Q: This site on the cell division protein SepF, from Thermogymnomonas acidicola, mixes oily side chains with charged ones and exposed backbone. How can a nanobody cover the oily parts while giving the polar groups partners to replace the water it displaces?

The target sequence is: MPLFRRRGQEESQREPRRFIDLNDVKVEDEEERPVSYVRVAEVRRTDDLGRVRDLVHSGNIVIVDCTLVSSDEVVLKRIMDEMRIISRDANGDVAGLSKSLFVLTPQGIKIDRNKIRSQV

The starting nanobody is: EVQLQASGGGLVQAGGSLRLSCAASGSVSGILSWAWYRQSPGKERELVAKSSDGSTTYADSVKGRFTISNDAAKNTVDLQMNSLKPEDTAVYYCNADVFYLEDLDFEIRDVWGQGTQVTVSS

Structure prediction before any mutation:
Amino acid sequence: MPLFRRRGQEESQREPRRFIDLNDVKVEDEEERPVSYVRVAEVRRTDDLGRVRDLVHSGNIVIVDCTLVSSDEVVLKRIMDEMRIISRDANGDVAGLSKSLFVLTPQGIKIDRNKIRSQV
Amino acid sequence: EVQLQASGGGLVQAGGSLRLSCAASGSVSGILSWAWYRQSPGKERELVAKSSDGSTTYADSVKGRFTISNDAAKNTVDLQMNSLKPEDTAVYYCNADVFYLEDLDFEIRDVWGQGTQVTVSS
Repeated sequence: MPLFRRRGQEESQREPRRFIDLNDVKVEDEEERPVSYVRVAEVRRTDDLGRVRDLVHSGNIVIVDCTLVSSDEVVLKRIMDEMRIISRDANGDVAGLSKSLFVLTPQGIKIDRNKIRSQV
Repeated sequence: EVQLQASGGGLVQAGGSLRLSCAASGSVSGILSWAWYRQSPGKERELVAKSSDGSTTYADSVKGRFTISNDAAKNTVDLQMNSLKPEDTAVYYCNADVFYLEDLDFEIRDVWGQGTQVTVSS
């Protein structure tokens, strides 16, 4: 059997053997990997949330850092409204950690509102 | 919940000065901006002065005469009113945009104090 070259062994072979070749593993797509990412996005205006939306819909957790605009109530409100839309459309969740830090989660990941507090 | 309490109004002669003060009390997660508005009888409420982090804005009719200032440690805002004119007679209101954070839920609310009367006699 010409397909079985090794083996000492192989000259008397009959039919081709089937085997699993580790080089034939077809898991190449990052979306297929068991690891989702946590990503950090600096956001200064609602246009910056387009990429955030794509990441959340692809199954990633995104931390939104609005530090540079967290004292601008008009811009911050627009960003907050858009984050709620992203969360709803993805069937995920959204929470605020501070006036400058927010977390968006994809479908299947909920944010527990019961904060784990430091013990004194 | 945040509550705003304004004080310092009263009766003053033209050319005089008053200092209005407004204090925030309650569960304050962050004040994003402070403003003073006024309303004269029969007129719409108008912006007098606004303080947002790093910036101040004044109505044209009060520029150079009024000064807004805030104290972040005390959660207060003041309006120093100099060279007062009879046209400045109004009820003055303090206003703040407040960031609320409760159980990781967030919002911004527009919060108003009670009015304080300023009367400028000629």

A: All structures and binding effects here are computed predictions, not measurements. Numbering is sequential along each chain, with no antibody scheme.

The nanobody starts with much of its contact in CDR3. Its F106 lies against target M80, R84, V94, A95, G96 and F102, while its L104 pairs backbones with target G96. Binder L32, S33, K50 and D97 gather around E73, on a target helix.

Q: What happens when a candidate combines L32K in CDR1 with D103Y in CDR3?

A: It is predicted to bind far more weakly, so the start remains the running best. Binder L32 rests on target E73, and binder D103 grazes target R113. Lysine might seem suited to a nearby glutamate, but the candidate has no reliable placement, and neither swap can be blamed alone.

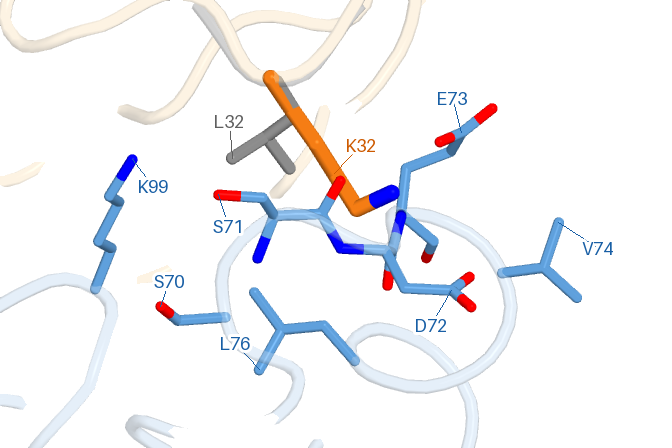
L32K is overlaid on the earlier pose near target S71, E73 and L76, with the old side chain gray, the new one orange and target residues blue. Throughout, dashed lines are the polar contacts of just the one model drawn; some don't hold up in repeat predictions, and the text doesn't count them.

Q: What about D97H in CDR3?

A: This candidate is predicted to bind more tightly and becomes the running best. The aspartate puts a negative charge beside target E73. Histidine keeps the packing there and adds a hydrogen bond, so trading repulsion for a partner probably explains the gain, even though binder I108 loses touch with target L76.

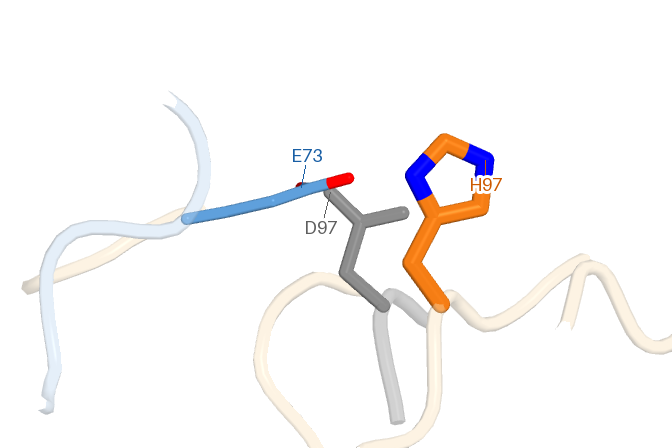
D97H is shown beside target E73.

Q: With H97 in place, how do S52I, D105L and F106Y fare?

A: Together they are predicted to bind far more weakly, with no dependable pose. Binder S52 in CDR2 only brushes target E73, but binder D105 forms a salt bridge with target R113, which leucine cannot. Tyrosine also adds a hydroxyl to the closely surrounded ring at binder 106. Either change could be costly.

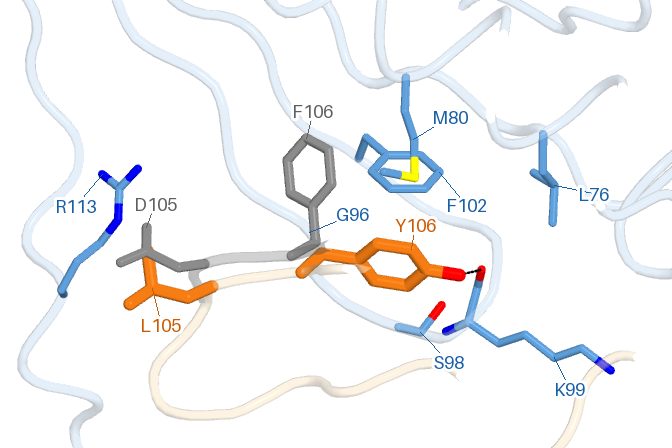
F106Y and D105L appear with target M80, F102 and R113.

Q: And L101Q alone, in CDR3?

A: It is predicted to bind more weakly. Leucine packs against G96 and L97 on a target strand, whereas glutamine hydrogen bonds to their backbone. Those bonds apparently fail to repay the lost nonpolar contact and the cost of stripping water from an amide.

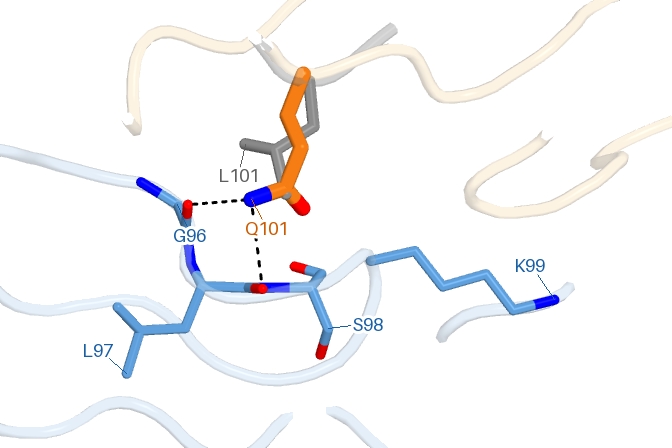
L101Q is shown with target G96, L97 and S98.

Q: What does the same swap do nearby, as L104Q?

A: The prediction is again weaker binding. The backbone hydrogen bond to target G96 survives, but the residue now lies against target A95 instead of R113. Leucine probably suits the arginine's hydrocarbon stem better.

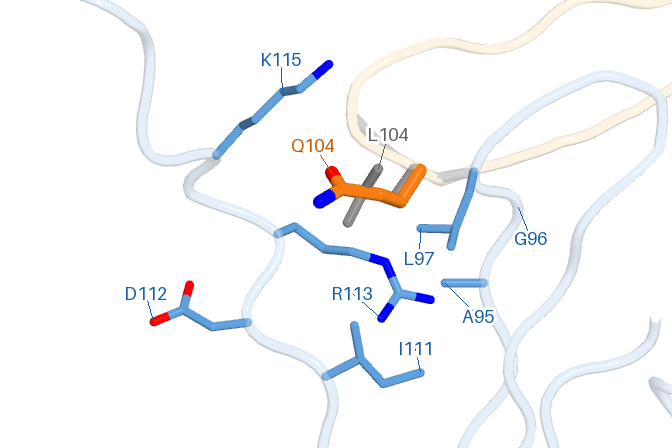
L104Q appears with target A95, G96 and R113.

Q: How about F99P, L101V and F106L, all in CDR3?

A: That candidate is predicted to bind far more weakly and cannot be placed reliably. The original residues cover target M80, F102 and the stretch from V94 to K99. Every swap shrinks a side chain, and proline also constrains the backbone, so lost coverage or a reshaped loop may be responsible.

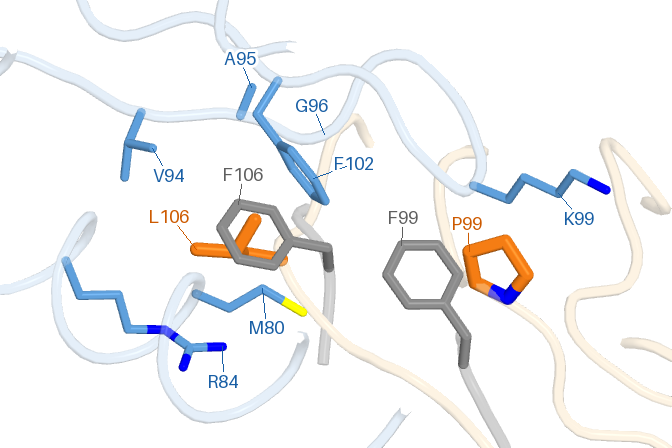
F106L and F99P are shown with target M80, R84, K99 and F102.

Q: Suppose the swaps are L104E, D105P and F106W?

A: Binding is expected to be far weaker, and the new contacts are uncertain. The swaps remove the leucine resting on target R113 and the aspartate pairing with it, while enlarging the ring against target M80 and F102. Their effects cannot be separated.

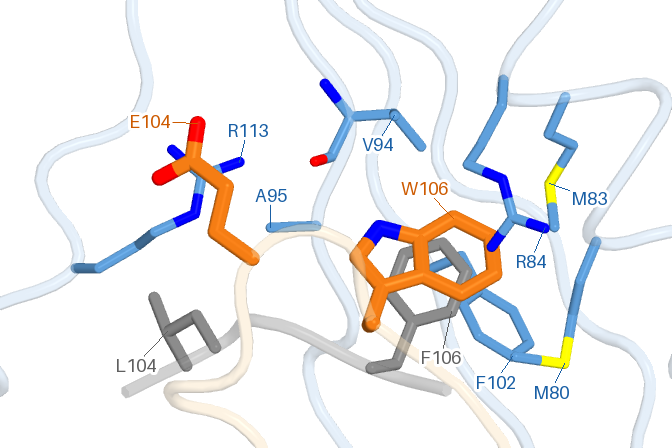
F106W and L104E appear with target M80, F102 and R113.

Q: What does S52I do by itself?

A: It is predicted to bind about as tightly as the running best. Serine skims target E73, and isoleucine only skims target S71 and E73. The swap is not kept, but it suggests that D105L, F106Y or both drive the loss in the earlier combination.

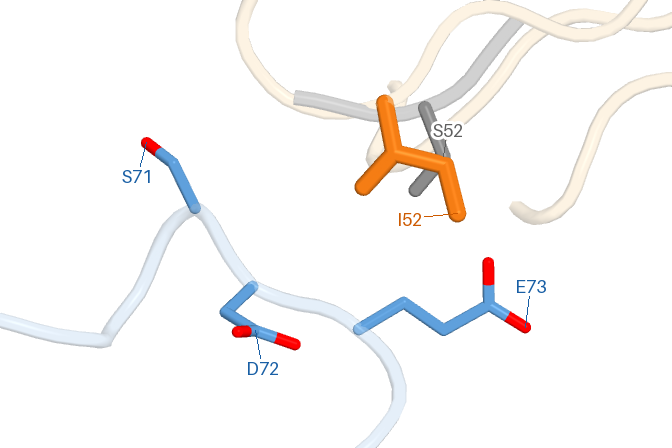
S52I is shown near target S71, D72 and E73.

Q: And F99Q?

A: Predicted binding is essentially unchanged, so F99 stays. Its ring contacts target M80, S98, K99 and F102. Glutamine keeps only M80 and K99 but hydrogen bonds to the latter's backbone. That bond, with new ones from binder S29 to target K99 and binder D53 to target S71, may offset the lost packing.

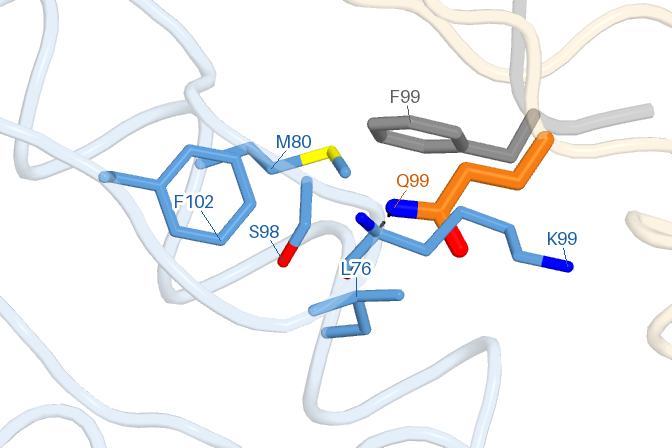
F99Q appears with target M80, S98, K99 and F102.

Q: How does K50R in CDR2 fare with D103P and L104P?

A: The candidate is predicted to bind far more weakly, with no trustworthy placement. In the running best, binder K50 and D103 only graze target E73 and R113 respectively, but binder L104 pairs backbones with target G96. Proline lacks a backbone NH, and two in a row may disrupt that pairing, though no swap is isolated.

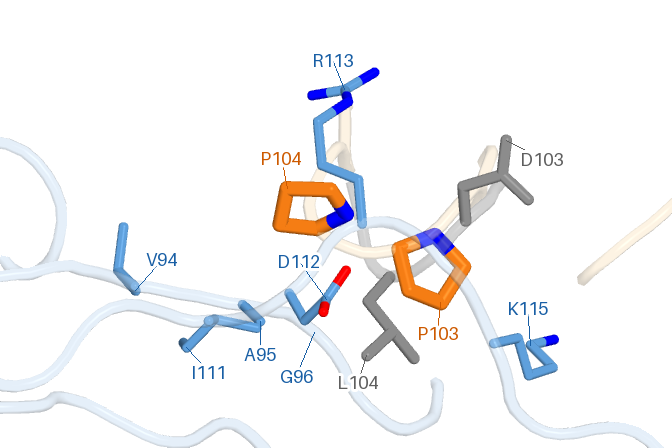
L104P and D103P are shown with target A95, G96 and R113.

Q: What comes of D103T?

A: The candidate is predicted to bind about equally well and is not carried forward. Both side chains hardly reach target R113, so the negative charge at this position seems to contribute little.

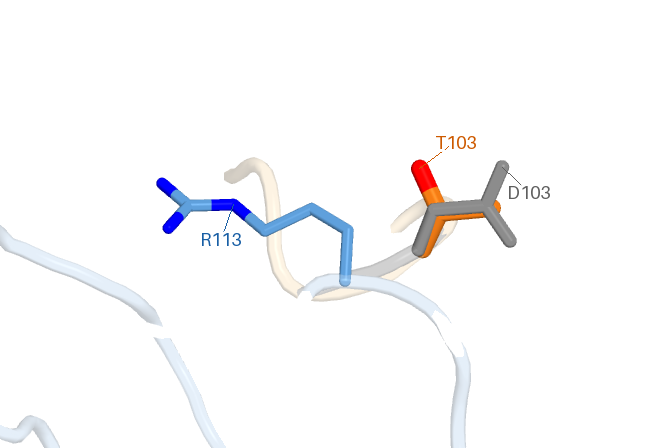
D103T is shown with target R113.

Q: Back at binder position 99, what about F99L?

A: With leucine, the nanobody is predicted to bind more weakly. Like glutamine, leucine retains target M80 and K99 and gives up S98 and F102, but its side chain offers no hydrogen bond in return. Despite contacts gained elsewhere, being oily is apparently not enough here.

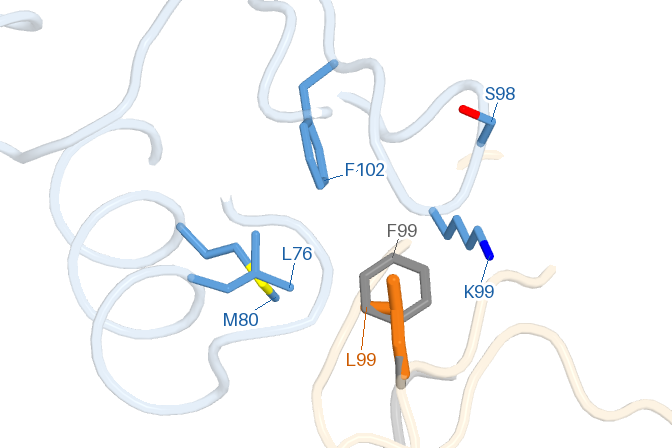
F99L appears with target M80, S98, K99 and F102.

Q: What happens with L32I and S55R?

A: Tighter binding is predicted, and both swaps join the running best. Leucine touches target E73 and L76, whereas isoleucine touches S71 and E73. Binder S52 gains a hydrogen bond to the backbone of target S71, and binder D53 no longer sits near the like charge of target D72. That rearrangement may explain the gain. Binder 55, in CDR2, makes no lasting contact before or after, but an indirect contribution remains possible.

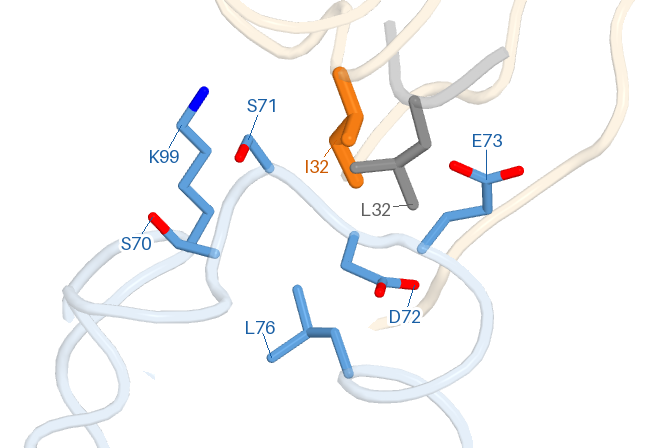
L32I is shown with target S71, E73 and L76.

Q: From there, how about K50E, S52H and D53T, all in CDR2?

A: This candidate is predicted to bind far more weakly. Binder K50 now forms a salt bridge with target E73, and glutamate turns that attraction into repulsion, a likely cause. Binder H52 also hydrogen bonds to target E73 instead of the S71 backbone, and binder T53 loses most of the aspartate's contact with S71.

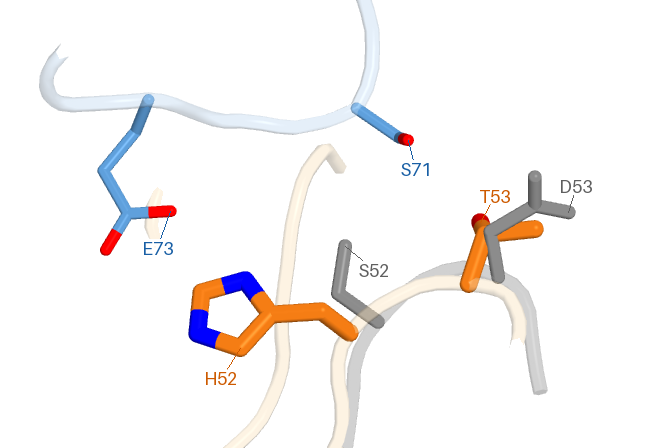
S52H and D53T appear with target S71 and E73.

Q: And S33R with D53P?

A: Far weaker binding is predicted. Binder S33 hydrogen bonds to target E73, which arginine scarcely contacts despite its opposite charge. Proline still rests on target S71, but binder I32 and S52 lose their contacts there, and the binder K50 salt bridge disappears. Arginine's bulk or proline's rigidity may unsettle the whole cluster.

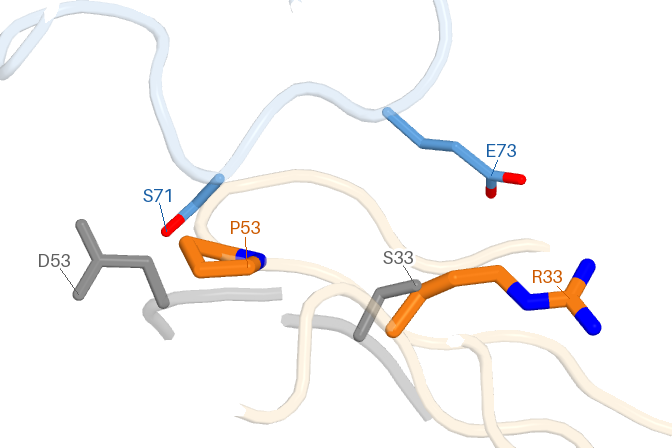
D53P and S33R are shown with target S71 and E73.

Q: What do I32Y, F99T and L104H do together?

A: The nanobody is predicted to bind far more weakly, and its position becomes uncertain. The swaps alter three patches at once: the isoleucine on target S71 and E73, the ring on target S98, K99 and F102, and the leucine on target A95 and R113. Disturbed packing at any of them could be responsible.

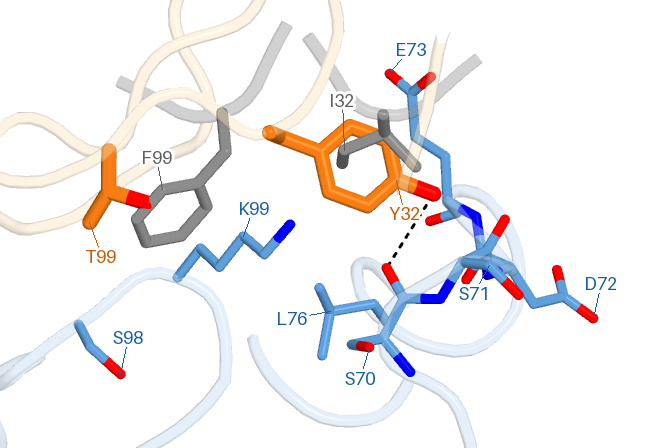
I32Y and F99T appear with target S71, E73, S98 and K99.

Q: How about S29D and W34M in CDR1, with Y100V in CDR3?

A: This candidate is predicted to bind more tightly and becomes the running best. None of the old residues holds a contact with the target, and of the new ones only D29 grazes target K99. Charge attraction may help, but the contacts do not explain the gain.

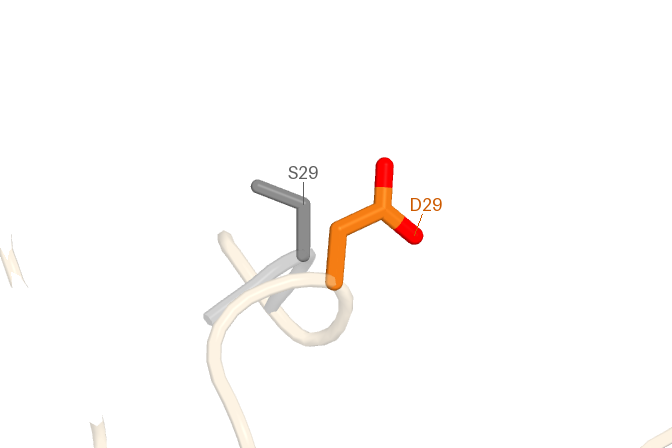
S29D is shown with no target residue close enough to draw.

Q: What about S52Q with I108H?

A: The pair is predicted to bind far more weakly. Glutamine keeps the hydrogen bond to the backbone of target S71 and adds packing there. Binder I108 in CDR3 lies along the target helix at E73, L76, K77 and M80, and histidine loses K77. Binder I32 and L101 also shed contacts. A polar ring may suit this largely oily surface poorly, though neither swap appears alone.

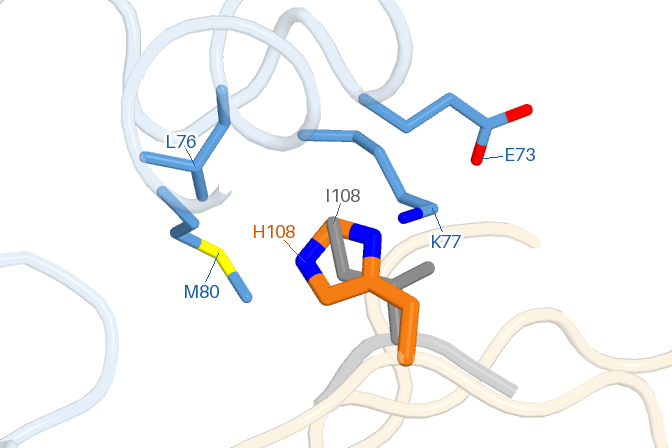
I108H appears with target E73, L76, K77 and M80.

Q: Which design comes out best overall?

A: The one carrying S29D, L32I, W34M, S55R, D97H and Y100V. It is predicted to bind far more tightly than the start, with a confidently modelled interface.

Its sequence is: EVQLQASGGGLVQAGGSLRLSCAASGSVDGIISMAWYRQSPGKERELVAKSSDGRTTYADSVKGRFTISNDAAKNTVDLQMNSLKPEDTAVYYCNAHVFVLEDLDFEIRDVWGQGTQVTVSS

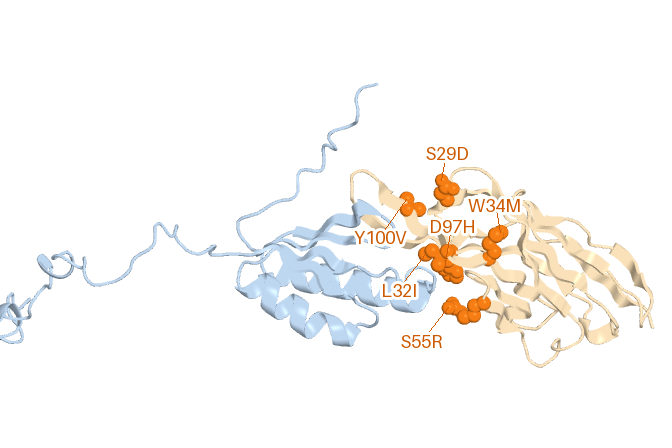
The whole final complex shows the target in pale blue and the binder in pale orange, with side chains that differ from the start as orange spheres.

Q: So what does this target want from a binder?

A: The predictions favor nonpolar CDR3 side chains across the target's helix and strands: phenylalanine at binder 106, isoleucine at 108 and leucines at 101 and 104. Binder 99 suits phenylalanine, or glutamine about equally, but leucine less well. The best design also keeps the backbone bond from binder 104 to target G96 and the salt bridge from binder D105 to target R113.

Around target E73, they favor hydrogen bonding and opposite charge from binder S33, H97 and K50, with I32 packed alongside. They disfavor acidic side chains beside that glutamate and glutamine at binder 101 or 104. Every candidate that replaces F106 or introduces proline is predicted to bind far more weakly, so both look risky, although those swaps only ever come with others.